The target is a YugN-like family protein: MLIENSNLEGMTSDLGHLDKESEKIGFVRWQWEYTRATYDLKFTNGTDEYFLRFNTRAIEGKLENPDAVLKIEHIYIGRATFPHGLDYESPVPENILKAAKGKLEELKQALA

The starting binder is an antibody Fv: VH: QITLKESGPTLVKPTQTLTLTCTFSGFSLSTTNVWISWIRQPPGKALEWLASINFNDVKSYNPSLKSRLTVTKDTSKNQVVLTMTNMDPVDTATYYCARLMMYHFDYWGQGTLVTVSS VL: DIQMTQSPSSLSTSVGDRVTITCRASQDLLTELAWYQQKPGKAPKLLIYDATFLQSGVASRFSGSGSGTDFTFTISSLQPEDVATYFCQQDFWGPPTFGQGTKLEIK

Backbone model:
């Protein structure tokens, strides 16, 4: 599901700062290229896994340089049957969704 | 420069096990957060994703084929190996390995045609 | 699984013509759609990712547009070397799925 109203979409940070602050919260940068990166945070509920995921795009520089400036674009959460693609249709347990929104608030405060 | 190359048998008899190796260069699974994927294309038909493996040894399989597929890696050799059991003539296809970056496959091997017949 | 439907299935046109190919997804992909070129006997080559972004080293006559469920791939001026099959692909919804392809020929 797409997570709206997080107030993170459109925020910017350099790559080094974003990596540092997101890692403290538990995000891992799973996918990247020279102009884009994806950050994932895993949640579990029994045998089911979910990823809180946000996408970023370089608006200055390239991701081989920690001074590259990234803009946060999409934020979503999905059931992880395929770690590179998610199931966004299956319901997310309320406790996981609440925890995920808490982590987004932590990230927003860390980037402010 | 990034390259991938598939190797393995080109002819397999029904019920046999297919083993294919993807050898890649220009990046390492130990230092790059990407997936290596196997994708096949039957003659004149659409591409079909089979399996993926990443640097952390996380594996993902096409659900319709999951019981027949195994993907493994040898990071020191820059290799990923696909095993597909109980081959059937309908499995005749060109098999590709490709690098998955974000939601798209940015580099592909040349492919290898595997024919399954008596 | 997400169904990817391309139109047309084949197209025959002249050098210099504008070519338009469409891809419809069965679910909302936001902008996460890629376009590939596959020449006869060759591996696919990534042309466009994230609906509109040109892969490095790809000619500027290729472009993409769209979002949600409806996407368009355009060749602004067809060249002889563009004879190929073109297909769309998504992995926003797991698993990865591909369009059936559009075969492009020159009259």
């Amino acid at each position: 599901m797409l997570i709206e109203n997080s107030n993170l979409e459109g925020m910017t940070s350099d790559l080094g700062h974003l990596d540092k602050e997101s890692e403290k919260i538990g995000f891992v940068r799973w996918q990247w290229e020279y102009t884009r990166a994806t950050y994932d945070l895993k949640f579990t509920n029994g045998t089911d896994e979910y990823f809180l995921r946000f996408n970023t795009r370089a608006i200055e520089g390239k991701l081989e340089n920690p001074d590259a400036v990234l803009k946060i674009e999409h934020i979503y959460i999905g059931r992880a049957t395929f770690p590179h693609g998610l199931d966004y249709e299956s319901p997310v347990p309320e406790n996981i969704l609440k925890a995920a929104k808490g982590k987004l608030e932590e990230l927003k405060q860390a980037l402010a | 420069q990034i390259t991938l190359k598939e190797s393995g048998p080109t002819l397999v008899k029904p019920t046999q096990t297919l083993t294919l190796t993807c050898t890649f260069s220009g990046f390492s699974l130990s230092t790059t957060n990407v997936w290596i994927s196997w994708i096949r294309q039957p003659p004149g038909k659409a591409l079909e994703w089979l399996a993926s493996i990443n640097f952390n040894d996380v594996k993902s399989y096409n659900p319709s084929l999951k019981s027949r597929l195994t993907v493994t890696k040898d990071t020191s050799k820059n290799q990923v190996v696909l095993t597909m059991t109980n081959m059937d003539p309908v499995d005749t296809a060109t098999y590709y390995c490709a690098r998955l970056m974000m939601y798209h496959f940015d580099y592909w091997g040349q492919g290898t045609l595997v024919t399954v017949s008596s | 699984d997400i169904q990817m439907t391309q139109s047309p299935s084949s197209l025959s046109t002249s050098v210099g013509d504008r070519v338009t190919i469409t891809c419809r997804a069965s679910q909302d992909l936001l902008t996460e759609l890629a376009w590939y070129q596959q020449k006869p006997g060759k591996a696919p080559k990534l042309l466009i990712y994230d609906a509109t972004f040109l892969q490095s080293g790809v000619a500027s006559r290729f472009s993409g547009s769209g979002s949600g469920t409806d996407f368009t791939f355009t060749i602004s001026s067809l060249q002889p070397e563009d004879v190929a099959t073109y297909f769309c692909q998504q992995d926003f919804w797991g698993p990865p799925t591909f369009g059936q392809g559009t075969k492009l020929e020159i009259k």

Numbering runs sequentially along each chain rather than by an antibody scheme. Binder residues are marked heavy or light, and all others belong to the target.

The site combines strand residues, including W30, R36, R57 and Y76, with a loop running from T81 to E89. At the start, light E32 and light D50 pair with the target's arginines, the heavy chain and CDR-L3 gather around F82, P83 and H84, and light F92 and light W93 rest against Y88. All structures and effects described here come from a prediction model rather than measurement, and real binding may differ.

## Design 1

Light L30→T leaves predicted affinity about the same. In CDR-L1, the leucine rests against H74. Threonine is shorter and more polar, but the model cannot place this variant reliably, so contacts do not explain the tie. The starting design remains the incumbent, the best so far, on which each new design is built.

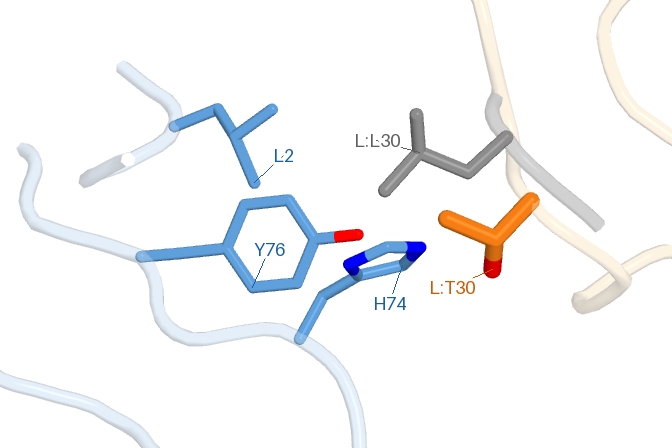
Light L30→T, with the old side chain gray, the new one orange, and target L2, H74 and Y76 blue. Here and below, any dashes link polar atoms that lie close in one sampled model; the text goes by what most predictions agree on, which may be fewer bonds.

## Design 2

Heavy S60→T, in CDR-H2, is computed to be neutral. Serine touches P83, and threonine, with its extra methyl group, also reaches F82. The added contact brings no evident benefit, and the edit is dropped.

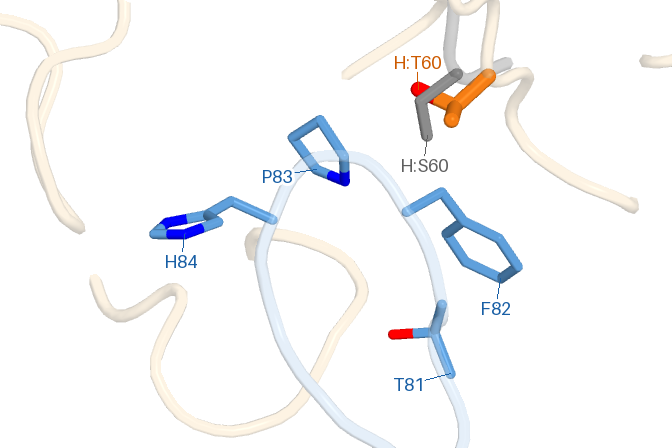
Heavy S60→T beside target T81, F82, P83 and H84.

## Design 3

With light F92→W and light W93→H, predicted affinity falls. In the incumbent's CDR-L3, the phenylalanine lies against Y76 and Y88, and the tryptophan against Y88 and E89. Enlarging one ring and shrinking the other may spoil that fit, although the new pose is uncertain. Neither edit is kept.

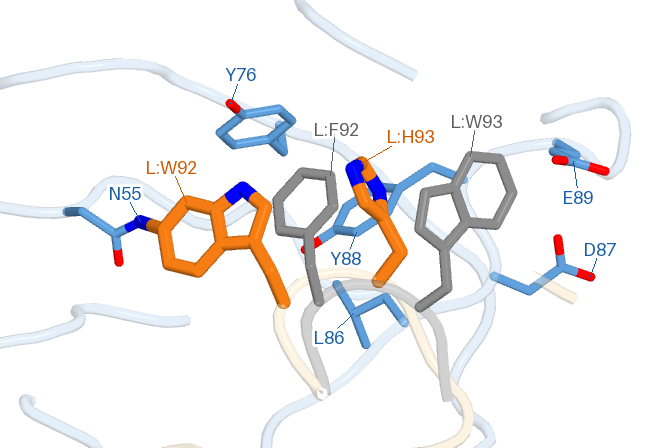
Light F92→W and W93→H near target Y76, Y88 and E89.

## Design 4

Light F53→R and light W93→F give a design expected to bind about as well as the incumbent, which stays. In CDR-L2, arginine replaces a ring resting on R57 with a like charge beside it. The smaller light F93 keeps Y88 but loses E89. New packing elsewhere, on W32 and Y76, may offset these costs.

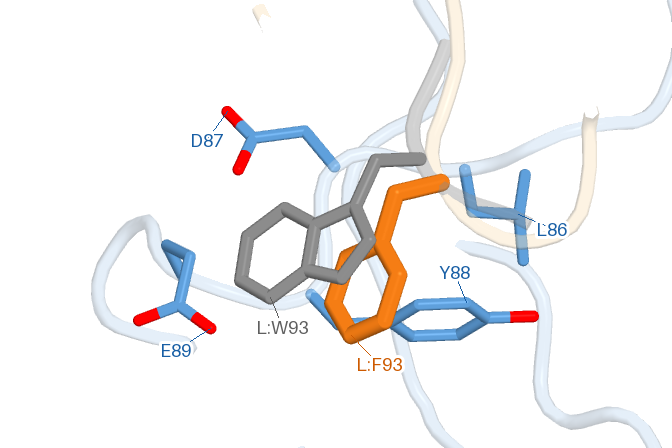
Light W93→F beside target L86, D87, Y88 and E89.

## Design 5

Heavy N33→T raises predicted affinity. In CDR-H1, a hydrogen bond to the backbone of W30 gives way to packing against that residue, and light P96 gains contact with P83. Threonine's methyl group may suit this aromatic neighbor better than an amide does. This design becomes the incumbent.

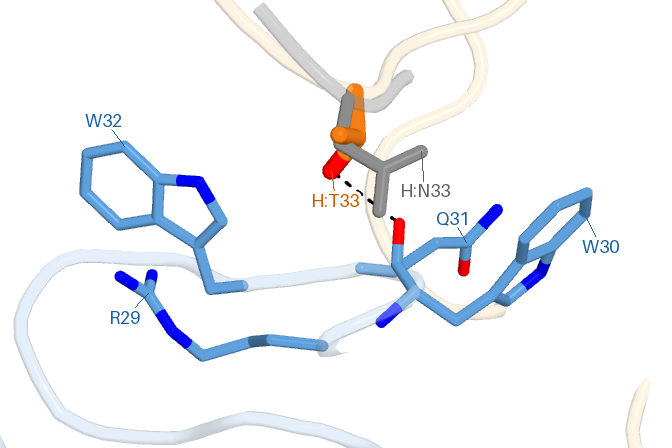
Heavy N33→T beside target W30, Q31 and W32.

## Design 6

Heavy M102→W, heavy H104→N and light D91→I are together computed to be strongly unfavorable. In the incumbent, the CDR-H3 methionine lies against W32 and R36 and bonds through its backbone to H84, while the other two positions make little contact. Tryptophan may be too bulky here, but without a dependable pose the cause stays open. All are discarded.

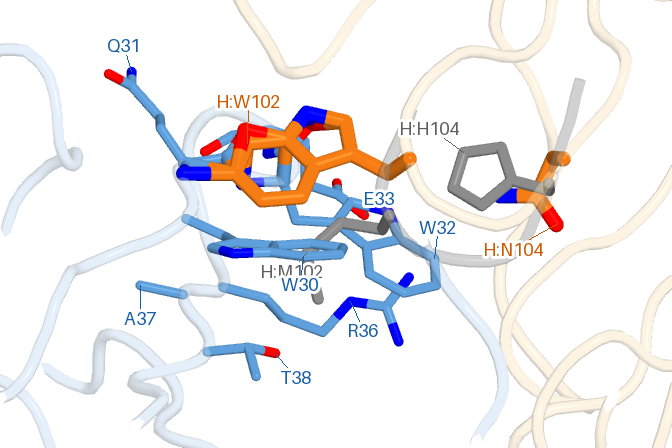
Heavy M102→W and H104→N near target Q31, W32 and R36.

## Design 7

Heavy T33→G with light G94→R is far less likely to bind, by the model, and is set aside. The first edit removes the side chain touching W30. The second adds a long, charged one where the CDR-L3 backbone bonds to T81. Lost packing and crowding are both plausible, but the variant's placement is unresolved.

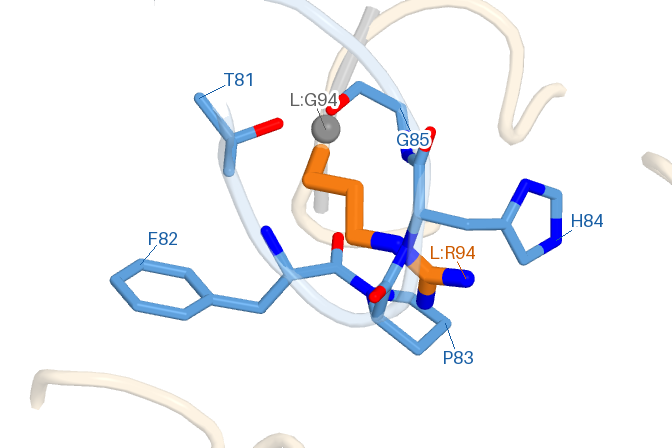
Light G94→R, laid onto the incumbent's pose, beside target T81 through G85.

## Design 8

With heavy F55→Y, light F53→R and light D91→N, predicted affinity rises sharply. The pose shifts. Light D91 only grazed the target loop, whereas asparagine bonds to the backbone of P83, plausibly because its amide can donate a hydrogen bond that aspartate cannot. Light R53 trades packing on R57 for a salt bridge to E33, despite the nearby positive charges of R36 and R57. Heavy position 55 makes no lasting contact before or after.

Elsewhere, heavy T33 and heavy W35 gain hydrogen bonds to H84 and heavy S60 to the T81 backbone, while heavy M102 loses its packing on R36 and its bond to H84. No edit is isolated, and light R53 also appeared in the neutral design 4, so its value may depend on context. All three pass into the new incumbent.

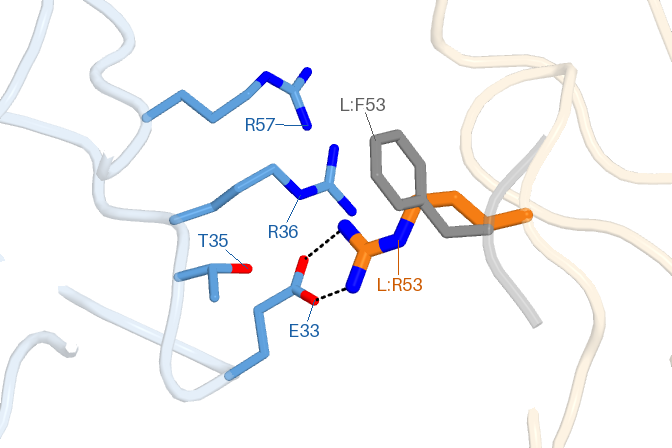
Light F53→R among target E33, T35, R36 and R57.

## Design 9

Heavy T33→S, heavy S60→F and light E32→I yield what is expected to be a much weaker binder. Heavy S33 touches W30 instead of bonding to H84. Heavy F60 covers T81, F82 and P83 but loses the bond to the T81 backbone, and light I32 cannot keep the salt bridge to R36. Extra nonpolar contact seems a poor exchange for these polar pairings. The incumbent stands.

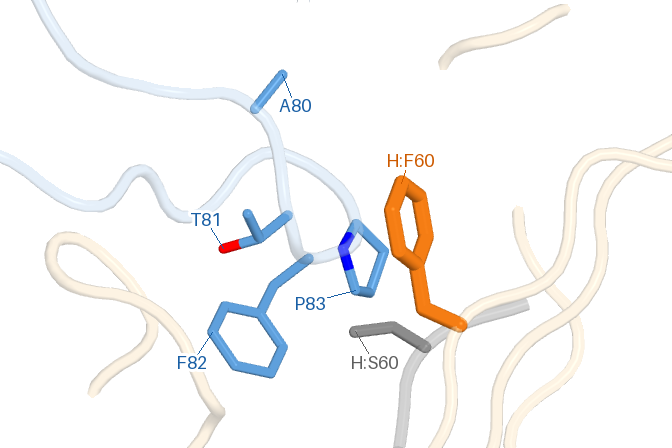
Heavy S60→F beside target T81, F82 and P83.

## Design 10

Heavy T32→S and light N91→G lower predicted affinity steeply. Without its methyl group, the CDR-H1 residue lets go of W30. The glycine loses the hydrogen bond to the P83 backbone and merely brushes G85. Either loss could matter, and neither edit is retained.

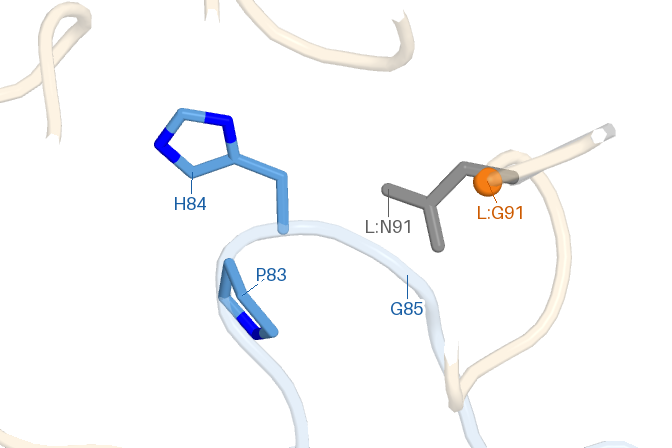
Light N91→G beside target P83, H84 and G85.

## Design 11

Light E32→K, light F92→Y and light G94→R make binding far less likely, by the model. No reliable pose emerges, so we reason from the incumbent, which stays. Lysine reverses the charge that pairs with R36, tyrosine adds a hydroxyl to the ring against Y76, and arginine may crowd the glycine's backbone pairing with L86.

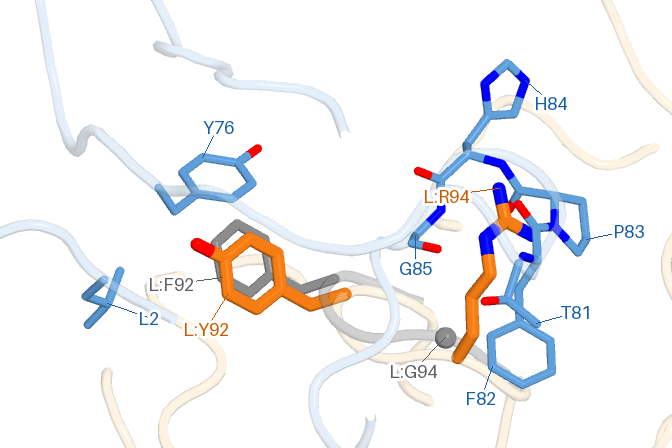
Light F92→Y and G94→R, laid onto the incumbent's pose, near target Y76 and T81 through G85.

## Design 12

Heavy M101→R with light Y49→F is expected to be a stronger binder. The CDR-H3 methionine hardly reached W32 and H84, whereas arginine lies against W32 and hydrogen-bonds to its backbone. Heavy Y103 takes over contact with H84 from heavy T33 and heavy W35. The framework residue at light 49 only skims E33 and R36 in either form, so arginine is the likelier contributor, though it is not tested alone. Both edits enter the incumbent.

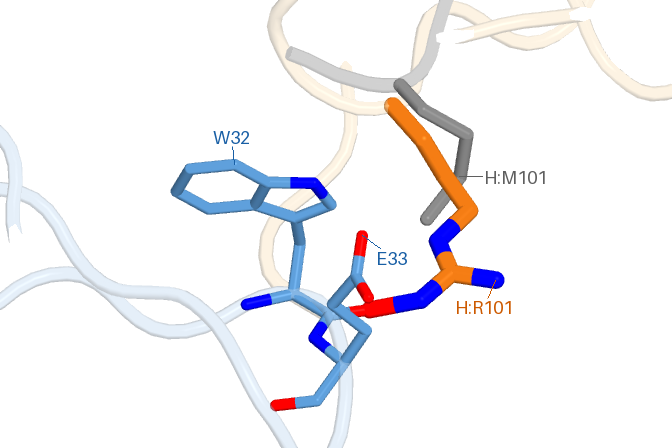
Heavy M101→R beside target W32 and E33.

## Design 13

Heavy W35→Y and light R53→W are computed to be highly unfavorable as a pair, and are dropped. The tyrosine keeps P83 and adds H84, but heavy M102 loses its packing on H84 and heavy Y103 its hydrogen bond there. Light W53 gives up the E33 salt bridge and scarcely meets T35 and R57. Relief from like charges apparently does not cover these losses.

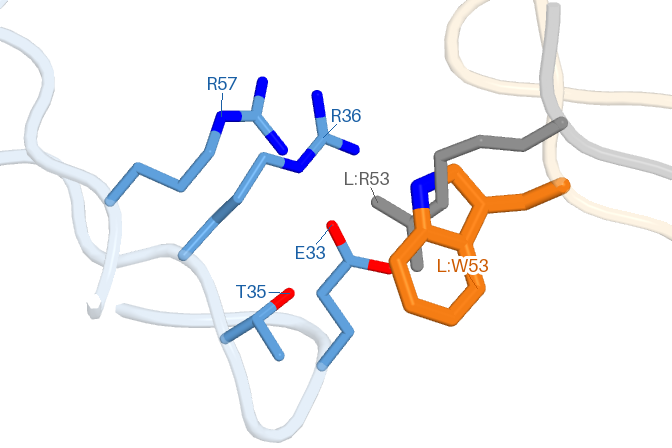
Light R53→W among target E33, T35, R36 and R57.

## Design 14

With heavy L100→S and heavy Y103→S, predicted affinity falls a long way. The leucine's contact with P83 disappears. The tyrosine lay against W32 and H84 and hydrogen-bonded to N55, Y76 and H84, but serine retains only the packing on H84. Such short side chains probably leave CDR-H3 unable to fill the site. The incumbent is unchanged.

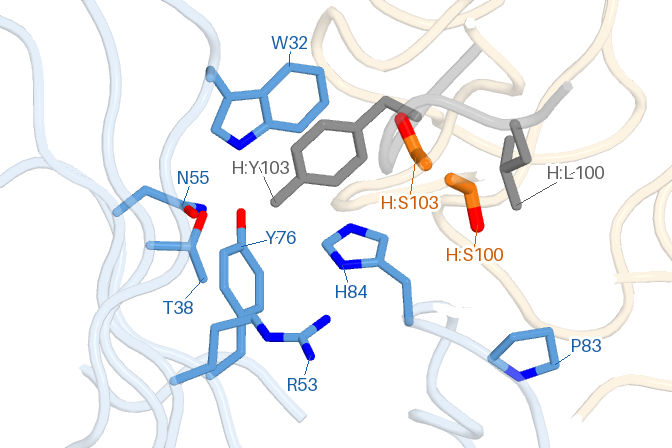
Heavy Y103→S and L100→S near target W32, N55, Y76, P83 and H84.

## Design 15

Heavy S60→H, heavy R101→G and heavy Y103→W are expected to produce a far weaker binder. Histidine preserves the bond to the T81 backbone and packs more widely, which suggests the trouble lies in CDR-H3. There glycine loses the hold on W32, and tryptophan keeps tyrosine's packing but none of its hydrogen bonds. These edits go no further.

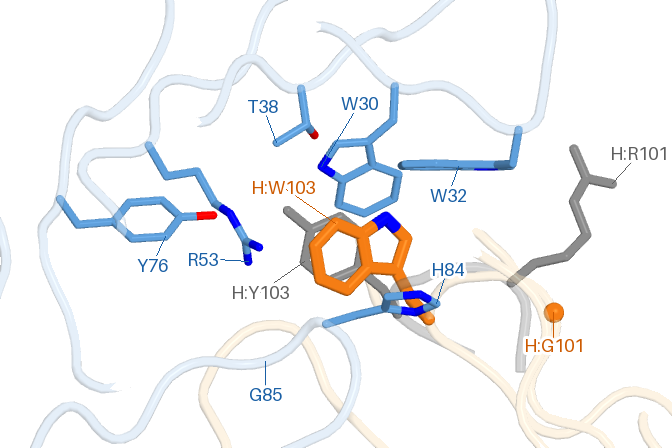
Heavy Y103→W and R101→G near target W32, Y76 and H84.

## Design 16

Light E32→T, light D50→N and light F92→P bring a large fall in predicted affinity. The first two remove the charges that pair with R36 and R57. Proline removes the ring against Y76 and restricts the CDR-L3 backbone. These are only plausible causes, since the model settles on no clear pose. The incumbent holds.

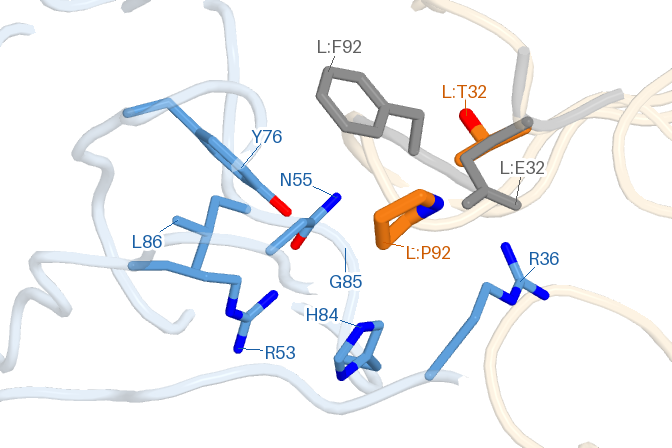
Light F92→P and E32→T, laid onto the incumbent's pose, near target R36, N55 and Y76.

## Design 17

Heavy Y103→N, light D50→Q and light W93→Y leave the design much less likely to bind, by the model. Its contacts are uncertain. Asparagine probably lacks the reach of heavy Y103, glutamine cannot form salt bridges with R36 and R57, and tyrosine may cover less of the patch that light W93 spans across M1, L2, Y76, L86 and Y88. None is adopted.

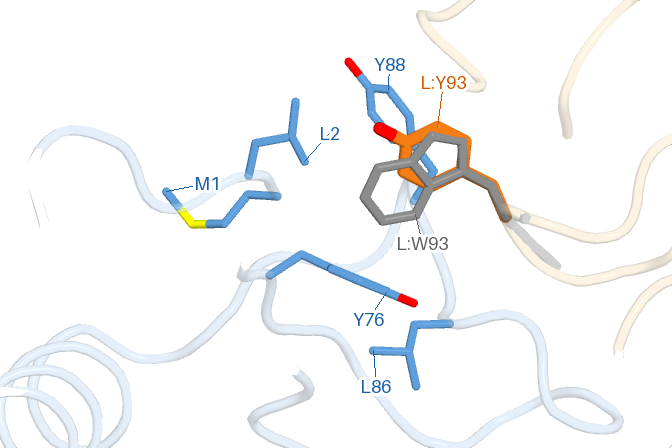
Light W93→Y, laid onto the incumbent's pose, among target M1, L2, Y76, L86 and Y88.

## What the predictions favor

Design 12 is the best overall, with a confidently modelled interface and a predicted affinity far above that of the start. It carries heavy N33→T, F55→Y and M101→R, and light Y49→F, F53→R and D91→N.

Its sequence is: VH: QITLKESGPTLVKPTQTLTLTCTFSGFSLSTTTVWISWIRQPPGKALEWLASINYNDVKSYNPSLKSRLTVTKDTSKNQVVLTMTNMDPVDTATYYCARLRMYHFDYWGQGTLVTVSS VL: DIQMTQSPSSLSTSVGDRVTITCRASQDLLTELAWYQQKPGKAPKLLIFDATRLQSGVASRFSGSGSGTDFTFTISSLQPEDVATYFCQQNFWGPPTFGQGTKLEIK

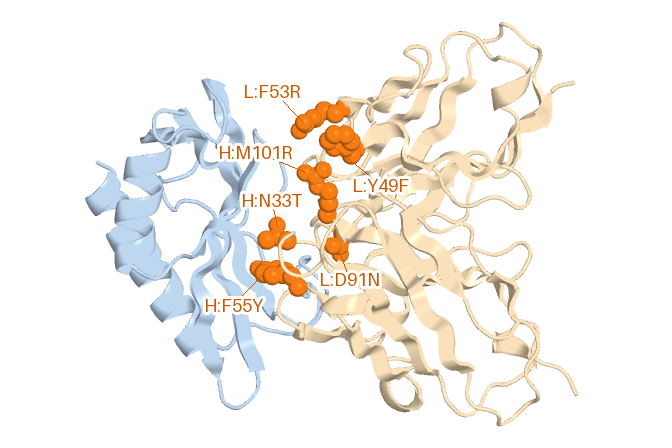
The final complex, with the target pale blue, the binder pale orange, and side chains that differ from the start as orange spheres.

Around F82 and P83, the predictions favor nonpolar packing from heavy W35, W49 and L100 and light P95 and P96. They also favor small residues that hydrogen-bond to this loop's backbone: heavy S60 to T81, light N91 to P83 and light G94 to L86. Nearby, aromatic light F92 covers Y76, and light W93 extends over L86 and Y88.

At the target's tryptophans, the preferred partners are threonine at heavy 33 for W30 and a long hydrogen-bond donor, arginine, at heavy 101 for W32. Heavy Y103 supplies both a ring for packing and a hydroxyl for bonding near N55, Y76 and H84. The charged patch is best matched by acidic light E32 and D50 facing the arginines, with light R53 reaching E33.

The predictions argue against removing these charge pairs, shrinking the CDR-H3 contact residues, putting arginine at light 94, or trading hydrogen bonds for bulk. Because those changes come in combinations, each warning is an inference about its share of the outcome.